Client: What is the target, and where does the binder sit?

Consultant: It is a bacterial GIY-YIG domain-containing protein. The binder, a nanobody, is modelled against a strand and nearby helices. All structures and binding outcomes here come from computation, not experiment.

Client: The target sequence is: MELSYVYILRCSDGTYYTGVASNLEKRLVDHQMGEDPKSYTAKRRPVELVWYSEFSDITIAISKEKQIKNWSKFKKEALIAGRYSDLPNLAKKKFN

The starting nanobody is: QVQLQESGGGLVQAGGSLRLSCTTSGFTSSYYTMSWFRQAPGEEREFVGEIIRLSGVARYADSVKGRFTISRDNAKNTFYLQMNSLKTEDTAVYYCARSRYYGGGYSESDYDPWGQGTQVTVSS

A model of the two together, with the target as the first chain:
């Protein structure tokens, strides 16, 4: 069974990038190297992995990535900081 | 099979420093977070801080910010808790525990495995 990871990068301009990958380490290298020079993160390097969650079901991982990607900067920062009172659904650990 | 072992606990005078180690074995994934907790007698376990193994990003409880630092040595499969400016209220059994995500909740079931704990005693 292949595992999937939803993750958040903090970019050099203070903005956040949300993604999903099966090989998180390789994906981070790709981001840092600017493997796609037109991508959002390539223009905002260095990037820093500041949050992730592991999923055994890729369809759940994709759904959660789309949900988090659409969150405001404030909601992403609450998630990264563990401020679950601002994000009650995440306090129940529904990402597994 | 998968195990965590804390070491480095002991008796230290208030204002002193101590470094705890958490050695991992039997791990098959490189994608995990290592968390430190502590528990004083008669109290619930208290989150101290955690570090993402892959990136080295760490966060801390307010009660220890500025005094404690978490680090890791991926080649040695070891995590460290550097405790400086120790206070008598830091006296507790300290545990390391693994989770599959960063910023996880603090239910015991969110962590697997837990270490056995190492005692830290801070005397005045």
């Amino acid at each position: 069974m292949e595992l999937s990871y939803v993750y958040i990068l903090r970019c050099s301009d203070g903005t956040y990038y949300t993604g999903v990958a099966s090989n998180l380490e390789k994906r981070l290298v790709d981001h840092q190297m600017g493997e796609d020079p037109k991508s959002y993160t390539a223009k905002r390097r260095p990037v820093e992995l500041v949050w992730y969650s592991e999923f055994s079901d890729i369809t759940i991982a994709i759904s959660k990535e789309k949900q988090i990607k659409n969150w405001s900067k404030f909601k992403k920062e609450a998630l990264i900081a563990g401020r679950y009172s601002d994000l009650p659904n995440l306090a129940k650990k529904k990402f597994n | 099979q998968v195990q965590l072992q804390e070491s480095g606990g002991g008796l230290v005078q208030a204002g002193g420093s101590l470094r705890l180690s958490c050695t991992t074995s039997g791990f098959t994934s490189s994608y995990y977070t290592m968390s430190w907790f502590r528990q004083a007698p008669g109290e619930e376990r208290e989150f101290v801080g955690e570090i993402i193994r892959l990136s080295g990003v760490a966060r801390y409880a307010d009660s220890v910010k500025g005094r404690f630092t978490i680090s890791r040595d991926n080649a040695k499969n070891t995590f460290y808790l550097q405790m400086n400016s120790l206070k008598t209220e830091d006296t507790a059994v300290y545990y390391c525990a693994r989770s599959r995500y960063y910023g996880g909740g603090y239910s015991e079931s969110d962590y697997d495995p837990w270490g056995q704990g190492t005692q830290v005693t801070v005397s005045s």

Numbering runs sequentially along each chain, not by an antibody scheme. With binder mutations Tyr31→Phe and Ile52→Glu, would the complex be more or less stable?

Consultant: Less stable, by prediction. Tyr31 in CDR1 hydrogen-bonds to target Asn23 and the backbone of Leu24 and Glu25, while Ile52 in CDR2 rests against target Leu49, Val50 and Tyr52. The variant has no reliable pose; losing the hydroxyl or burying a charge could be responsible.

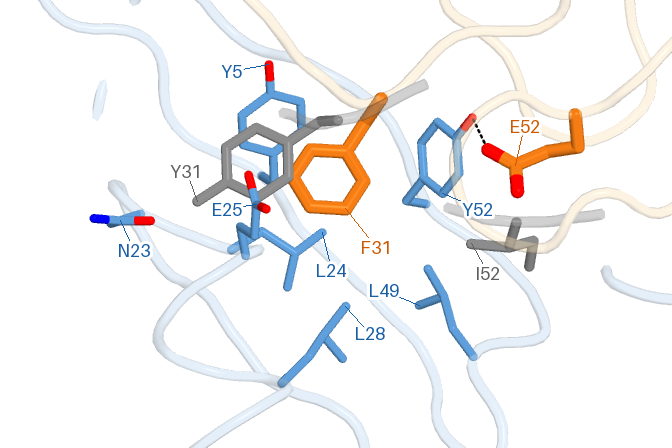
Tyr31→Phe and Ile52→Glu, old side chains gray and new orange, with target residues including Asn23 and Leu49 in blue. These views use one predicted model apiece and draw its polar contacts as dashes; the description keeps to bonds found in a majority of the models.

Client: Ile52→Leu alone binds about as well as the incumbent, our best design so far. True or false?

Consultant: False; predicted binding is worse, with no dependable placement. Leucine is also hydrophobic, so the target patch around Val50 may prefer isoleucine's branching.

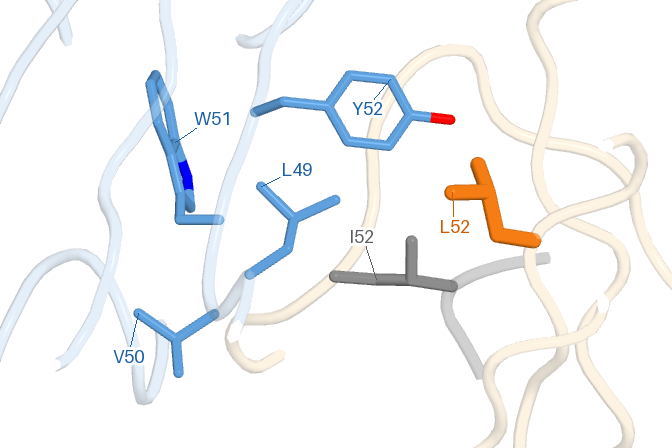
Ile52→Leu beside target Leu49, Val50 and Tyr52.

Client: Does Gly103→Tyr weaken or strengthen the grip?

Consultant: It weakens the modelled grip. This CDR3 glycine's backbone hydrogen-bonds to target Tyr84. The variant's pose is uncertain, but there may be no room for a ring.

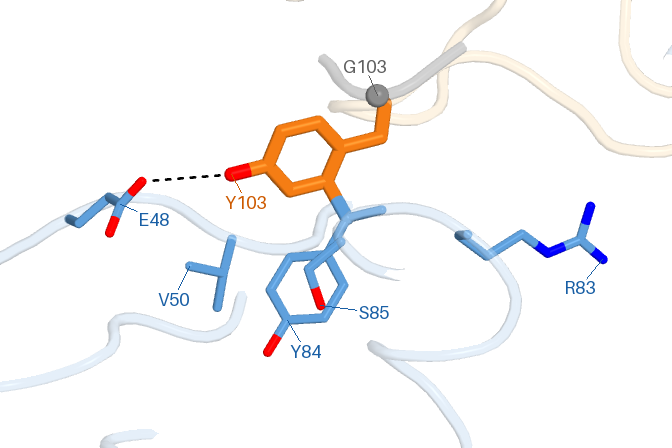
Gly103→Tyr near target Val50 and Tyr84.

Client: Does Ser29→Arg bind more tightly or more loosely?

Consultant: More tightly, by prediction, and it becomes the incumbent. Serine in CDR1 only grazes target Tyr5, whereas the long, positive arginine forms a salt bridge with target Glu54, the likely source of the gain.

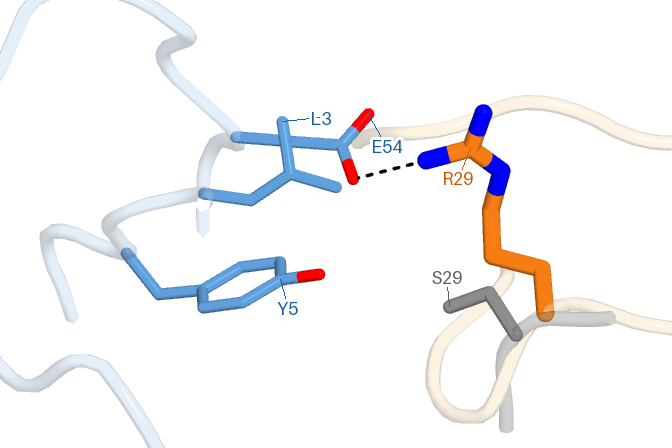
Ser29→Arg with target Leu3, Tyr5 and Glu54.

Client: Could Tyr31→Arg cost some grip?

Consultant: Yes, the computed grip loosens. The ring lies against target Tyr5, Leu24 and Glu25, but arginine finds no lasting partner, despite that nearby acid. The binder shifts and its Arg29 salt bridge breaks.

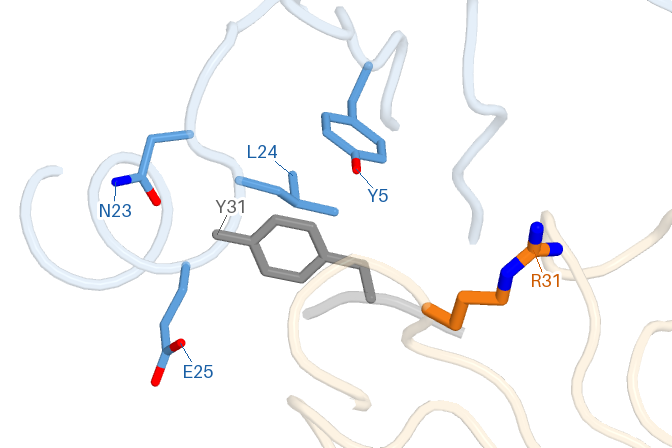
Tyr31→Arg beside target Tyr5, Leu24 and Glu25.

Client: Is Tyr32→Leu predicted to bind more strongly?

Consultant: No, it is predicted to bind far more weakly, without a credible pose. Tyr32 bonds to target Tyr52 through its backbone, so contacts alone don't explain this; the ring may support CDR1's shape.

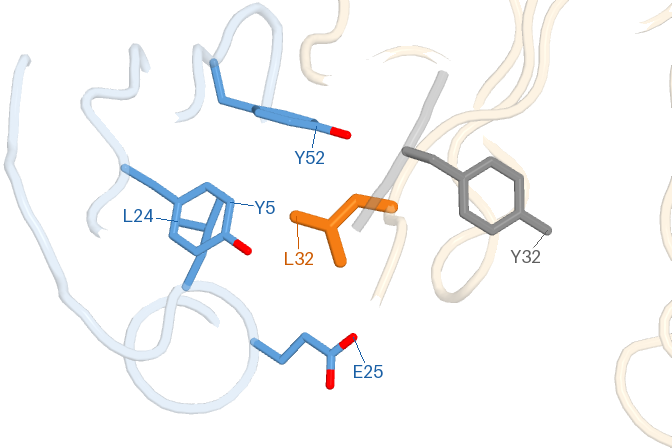
Tyr32→Leu near target Tyr5 and Tyr52.

Client: Would Tyr32→Ser make the complex more or less stable?

Consultant: Less stable in the model. Serine only brushes target Tyr52, and the binder moves. Its Tyr31 gains a backbone bond to that residue, but Ile52 leaves target Val50 and Ser55 leaves target Leu49. Again, the ring seems structural.

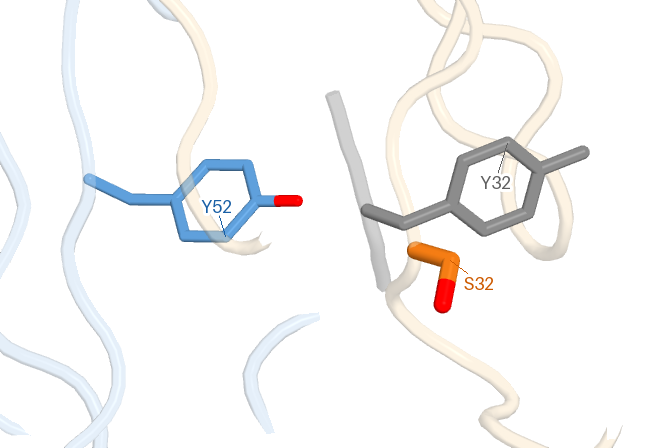
Tyr32→Ser beside target Tyr52.

Client: Thr33→Phe with Gly105→Phe leaves binding about equal. True or false?

Consultant: False; computed binding is far worse, and the pose is unresolved. Thr33 hydrogen-bonds to target Tyr52 through both backbone and side chain, while Gly105 skims target Tyr84 and Lys94. Either new ring could crowd the interface.

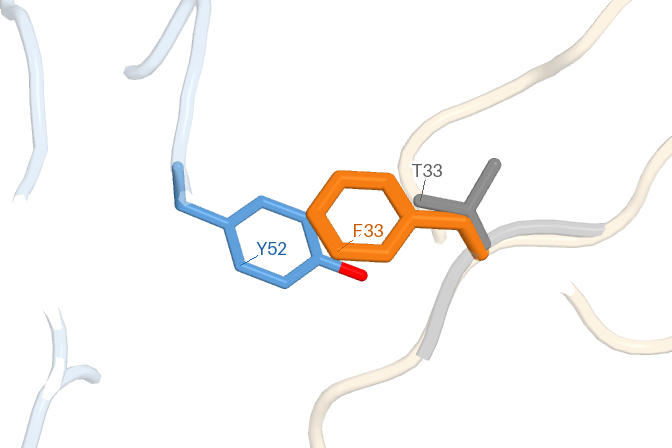
Thr33→Phe, overlaid on the earlier pose, with target Tyr52.

Client: Does Arg59→Tyr strengthen or weaken the hold?

Consultant: It greatly weakens the predicted hold. Arg59 in CDR2 leans on target Ala81, and the variant cannot be placed reliably. That modest contact doesn't explain so large a loss.

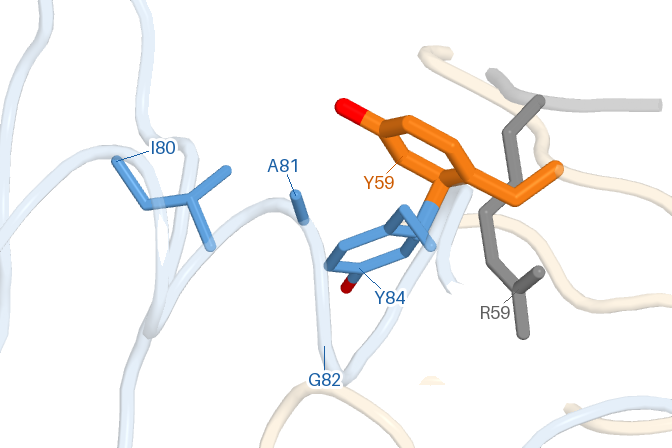
Arg59→Tyr near target Ala81 and Gly82.

Client: Is Arg100→Met tighter or looser than the incumbent?

Consultant: Looser, as modelled. Methionine still touches target Glu54 and makes a backbone bond with it, but cannot keep arginine's salt bridge. The pose also shifts, separating binder Tyr102 from its packing against target Trp51 and breaking Gly103's bond to target Tyr84, so charge may be only part of it.

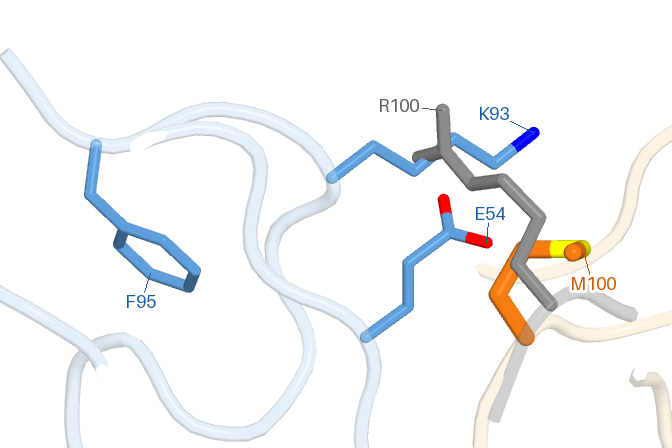
Arg100→Met with target Glu54, Lys93 and Phe95.

Client: Could Arg29→Asn cost any grip?

Consultant: Yes, the expected grip loosens. Asparagine hydrogen-bonds to target Tyr5 and Glu54, and binder Val57 loses touch with target Val50. Neutral bonds apparently don't replace the salt bridge.

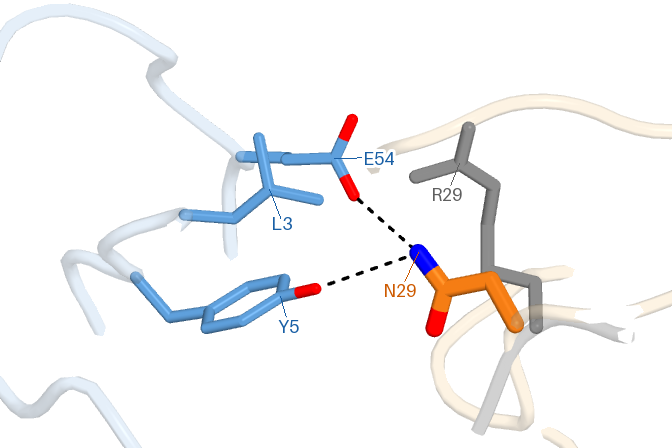
Arg29→Asn beside target Tyr5 and Glu54.

Client: Does Ser55→Tyr with Tyr101→Ser bind more strongly?

Consultant: No, predicted binding is comparable, so the incumbent stays. Position 55 trades target Leu49 for Leu28 and the Glu25 backbone, while Ser101 still meets target Ser53. In the shifted pose, CDR3 gains backbone bonds and CDR1 loses some, so this round's changes may cancel.

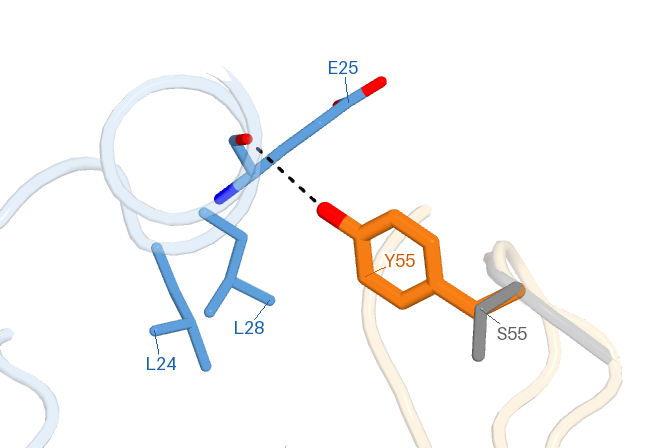
Ser55→Tyr, with the old binder overlaid on the new pose, near target Glu25 and Leu28.

Client: With Thr33→Asp and Tyr102→Ile, is the complex more or less stable?

Consultant: Far less stable, by prediction, with no trustworthy pose. Tyr102 in CDR3 lies against target Trp51 and Tyr52 and bonds to both through its backbone. Removing that ring, or placing a charge where Thr33 meets the same strand, could each do harm.

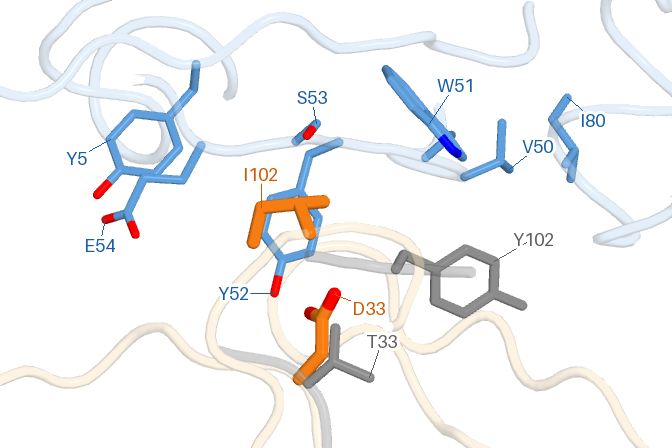
Thr33→Asp and Tyr102→Ile, overlaid on the earlier pose, with target Trp51 and Tyr52.

Client: Arg29→Leu with Ser99→Pro matches the incumbent. True or false?

Consultant: False; modelled binding is far worse, and placement is uncertain. Leucine cannot form the salt bridge to target Glu54. Ser99 hardly reaches target Tyr52, but proline could distort CDR3. This round cannot separate the two effects.

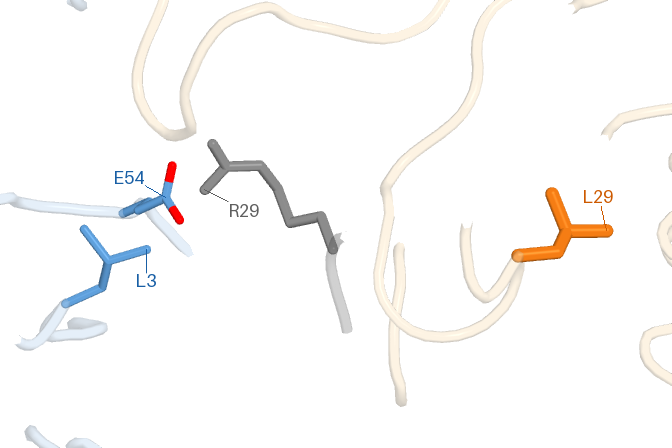
Arg29→Leu, overlaid on the earlier pose, with target Leu3 and Glu54.

Client: Does Leu54→Phe weaken or strengthen the grip?

Consultant: It strengthens the predicted grip and is carried forward. Both side chains contact target Leu24, Glu25, Leu28 and Leu49, but the ring may fill this largely hydrophobic patch better. The binder shifts, gaining backbone bonds from Gly104 and Gly105 to target Ile80 and Tyr84, while its Tyr32 and Ser55 lose their bonds to the strand.

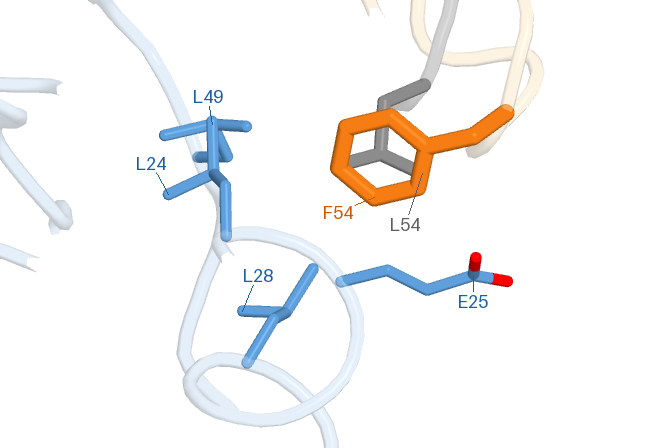
Leu54→Phe among target Leu24, Glu25, Leu28 and Leu49.

Client: Does adding Tyr31→Val make binding tighter or looser?

Consultant: Looser, by computation. Valine touches target Leu24, Glu25 and Tyr52 but lacks tyrosine's hydrogen bonds. As the pose moves, binder Phe54 loses target Leu24, Glu25 and Leu49, which may undo its advantage.

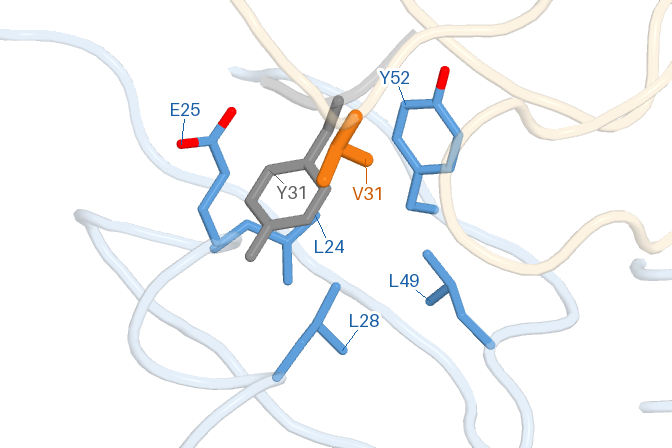
Tyr31→Val, with the old binder overlaid on the new pose, near target Leu24, Glu25 and Tyr52.

Client: Could Tyr31→Val together with Phe54→Leu cost some grip?

Consultant: No, the predicted grip tightens, making this the incumbent. Val31 gives up tyrosine's hydrogen bonds and nestles against target Tyr5, Leu24 and Tyr52, while Leu54 keeps target Glu25 and Leu49. The binder shifts and loses those Gly104 and Gly105 bonds, but Ser30 bonds to target Glu25, Tyr32 regains target Tyr52, and Ile52 regains target Val50. Valine thus helps alongside Leu54 and hurts alongside Phe54, probably because both positions share one patch.

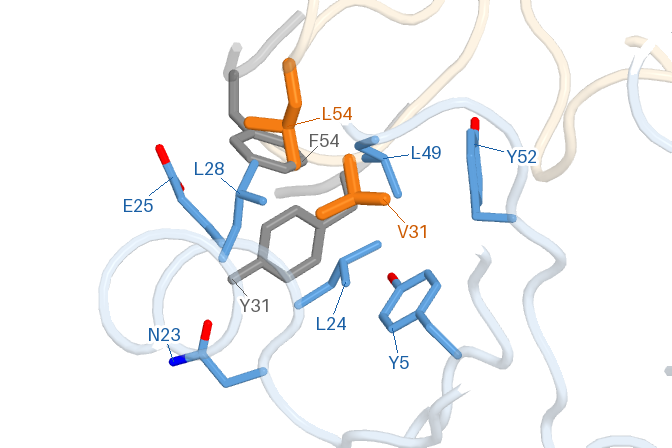
Tyr31→Val and Phe54→Leu with target Tyr5, Leu24, Leu49 and Tyr52.

Client: Is Leu54→Arg with Tyr102→Asp expected to bind more strongly?

Consultant: No, it is expected to bind far more weakly, with no convincing pose. Leu54 touches target Glu25 and Leu49, and Tyr102 covers target Val50, Trp51 and Tyr52. Both mutations bring charge to largely nonpolar surfaces, and either might be to blame.

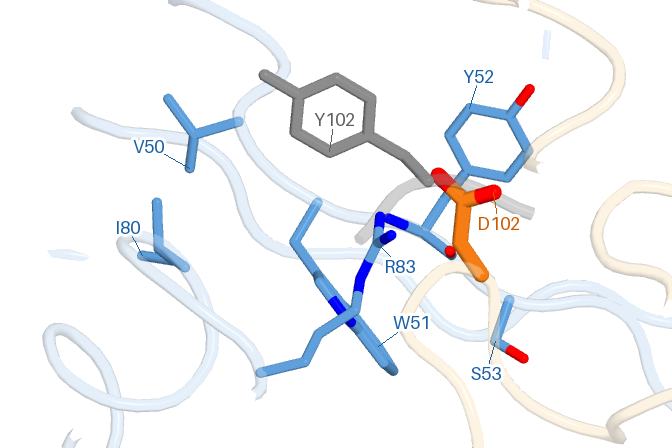
Tyr102→Asp beside target Val50, Trp51 and Tyr52.

Client: Would Leu54→Tyr leave the complex more or less stable?

Consultant: Less stable in the prediction. Tyrosine keeps target Leu49 and swaps Glu25 for Leu28. Despite some new contacts, binder Val31 loses target Tyr5 and Leu24, and Tyr32 loses its backbone bond. A ring here again seems to suit Val31 poorly.

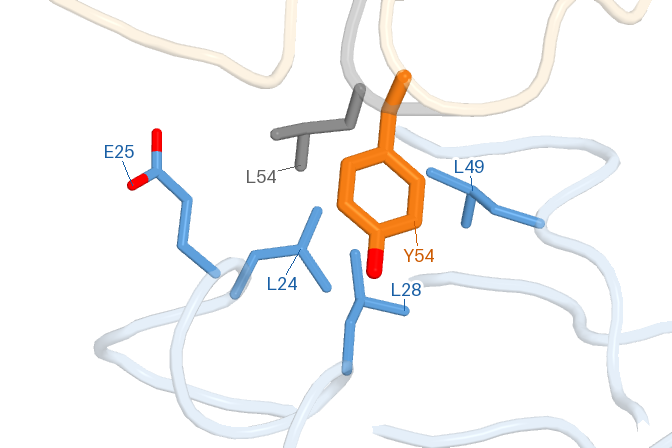
Leu54→Tyr among target Glu25, Leu28 and Leu49.

Client: Which design is best overall?

Consultant: The one carrying Ser29→Arg and Tyr31→Val, with Leu54 as at the start. Its predicted binding is far better than the starting design's, with moderate confidence in the interface.

Its sequence is: QVQLQESGGGLVQAGGSLRLSCTTSGFTRSVYTMSWFRQAPGEEREFVGEIIRLSGVARYADSVKGRFTISRDNAKNTFYLQMNSLKTEDTAVYYCARSRYYGGGYSESDYDPWGQGTQVTVSS

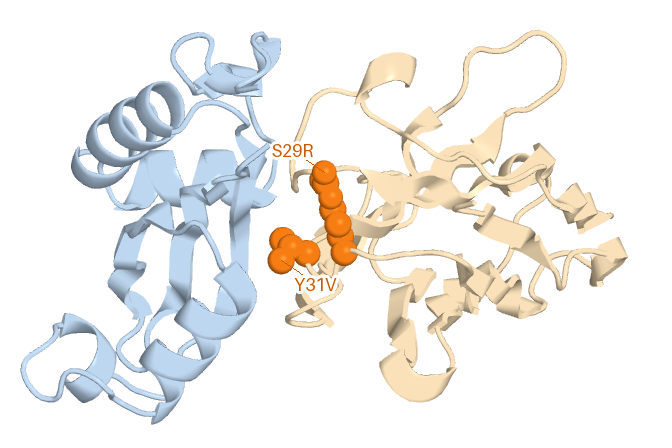
The final complex, target pale blue and binder pale orange, with side chains that differ from the start as orange spheres.

Client: What does this target want from a binder?

Consultant: The predictions favor covering the target strand from Leu49 to Glu54, using the binder's small polar Thr33, branched hydrophobic Ile52 and aromatic Tyr102, though the first and last change only in paired mutations. They also favor a long positive side chain at binder position 29 facing target Glu54, and keeping Tyr32, Arg59, Arg100 and Gly103.

Binder positions 31 and 54 are best chosen together, with compact, nonpolar valine and leucine the preferred pair, while 55 and 101 appear more tolerant. The predictions discourage charge at 31 and probably at 52 and 102, bulk at 103, and a ring at 54 alongside Val31.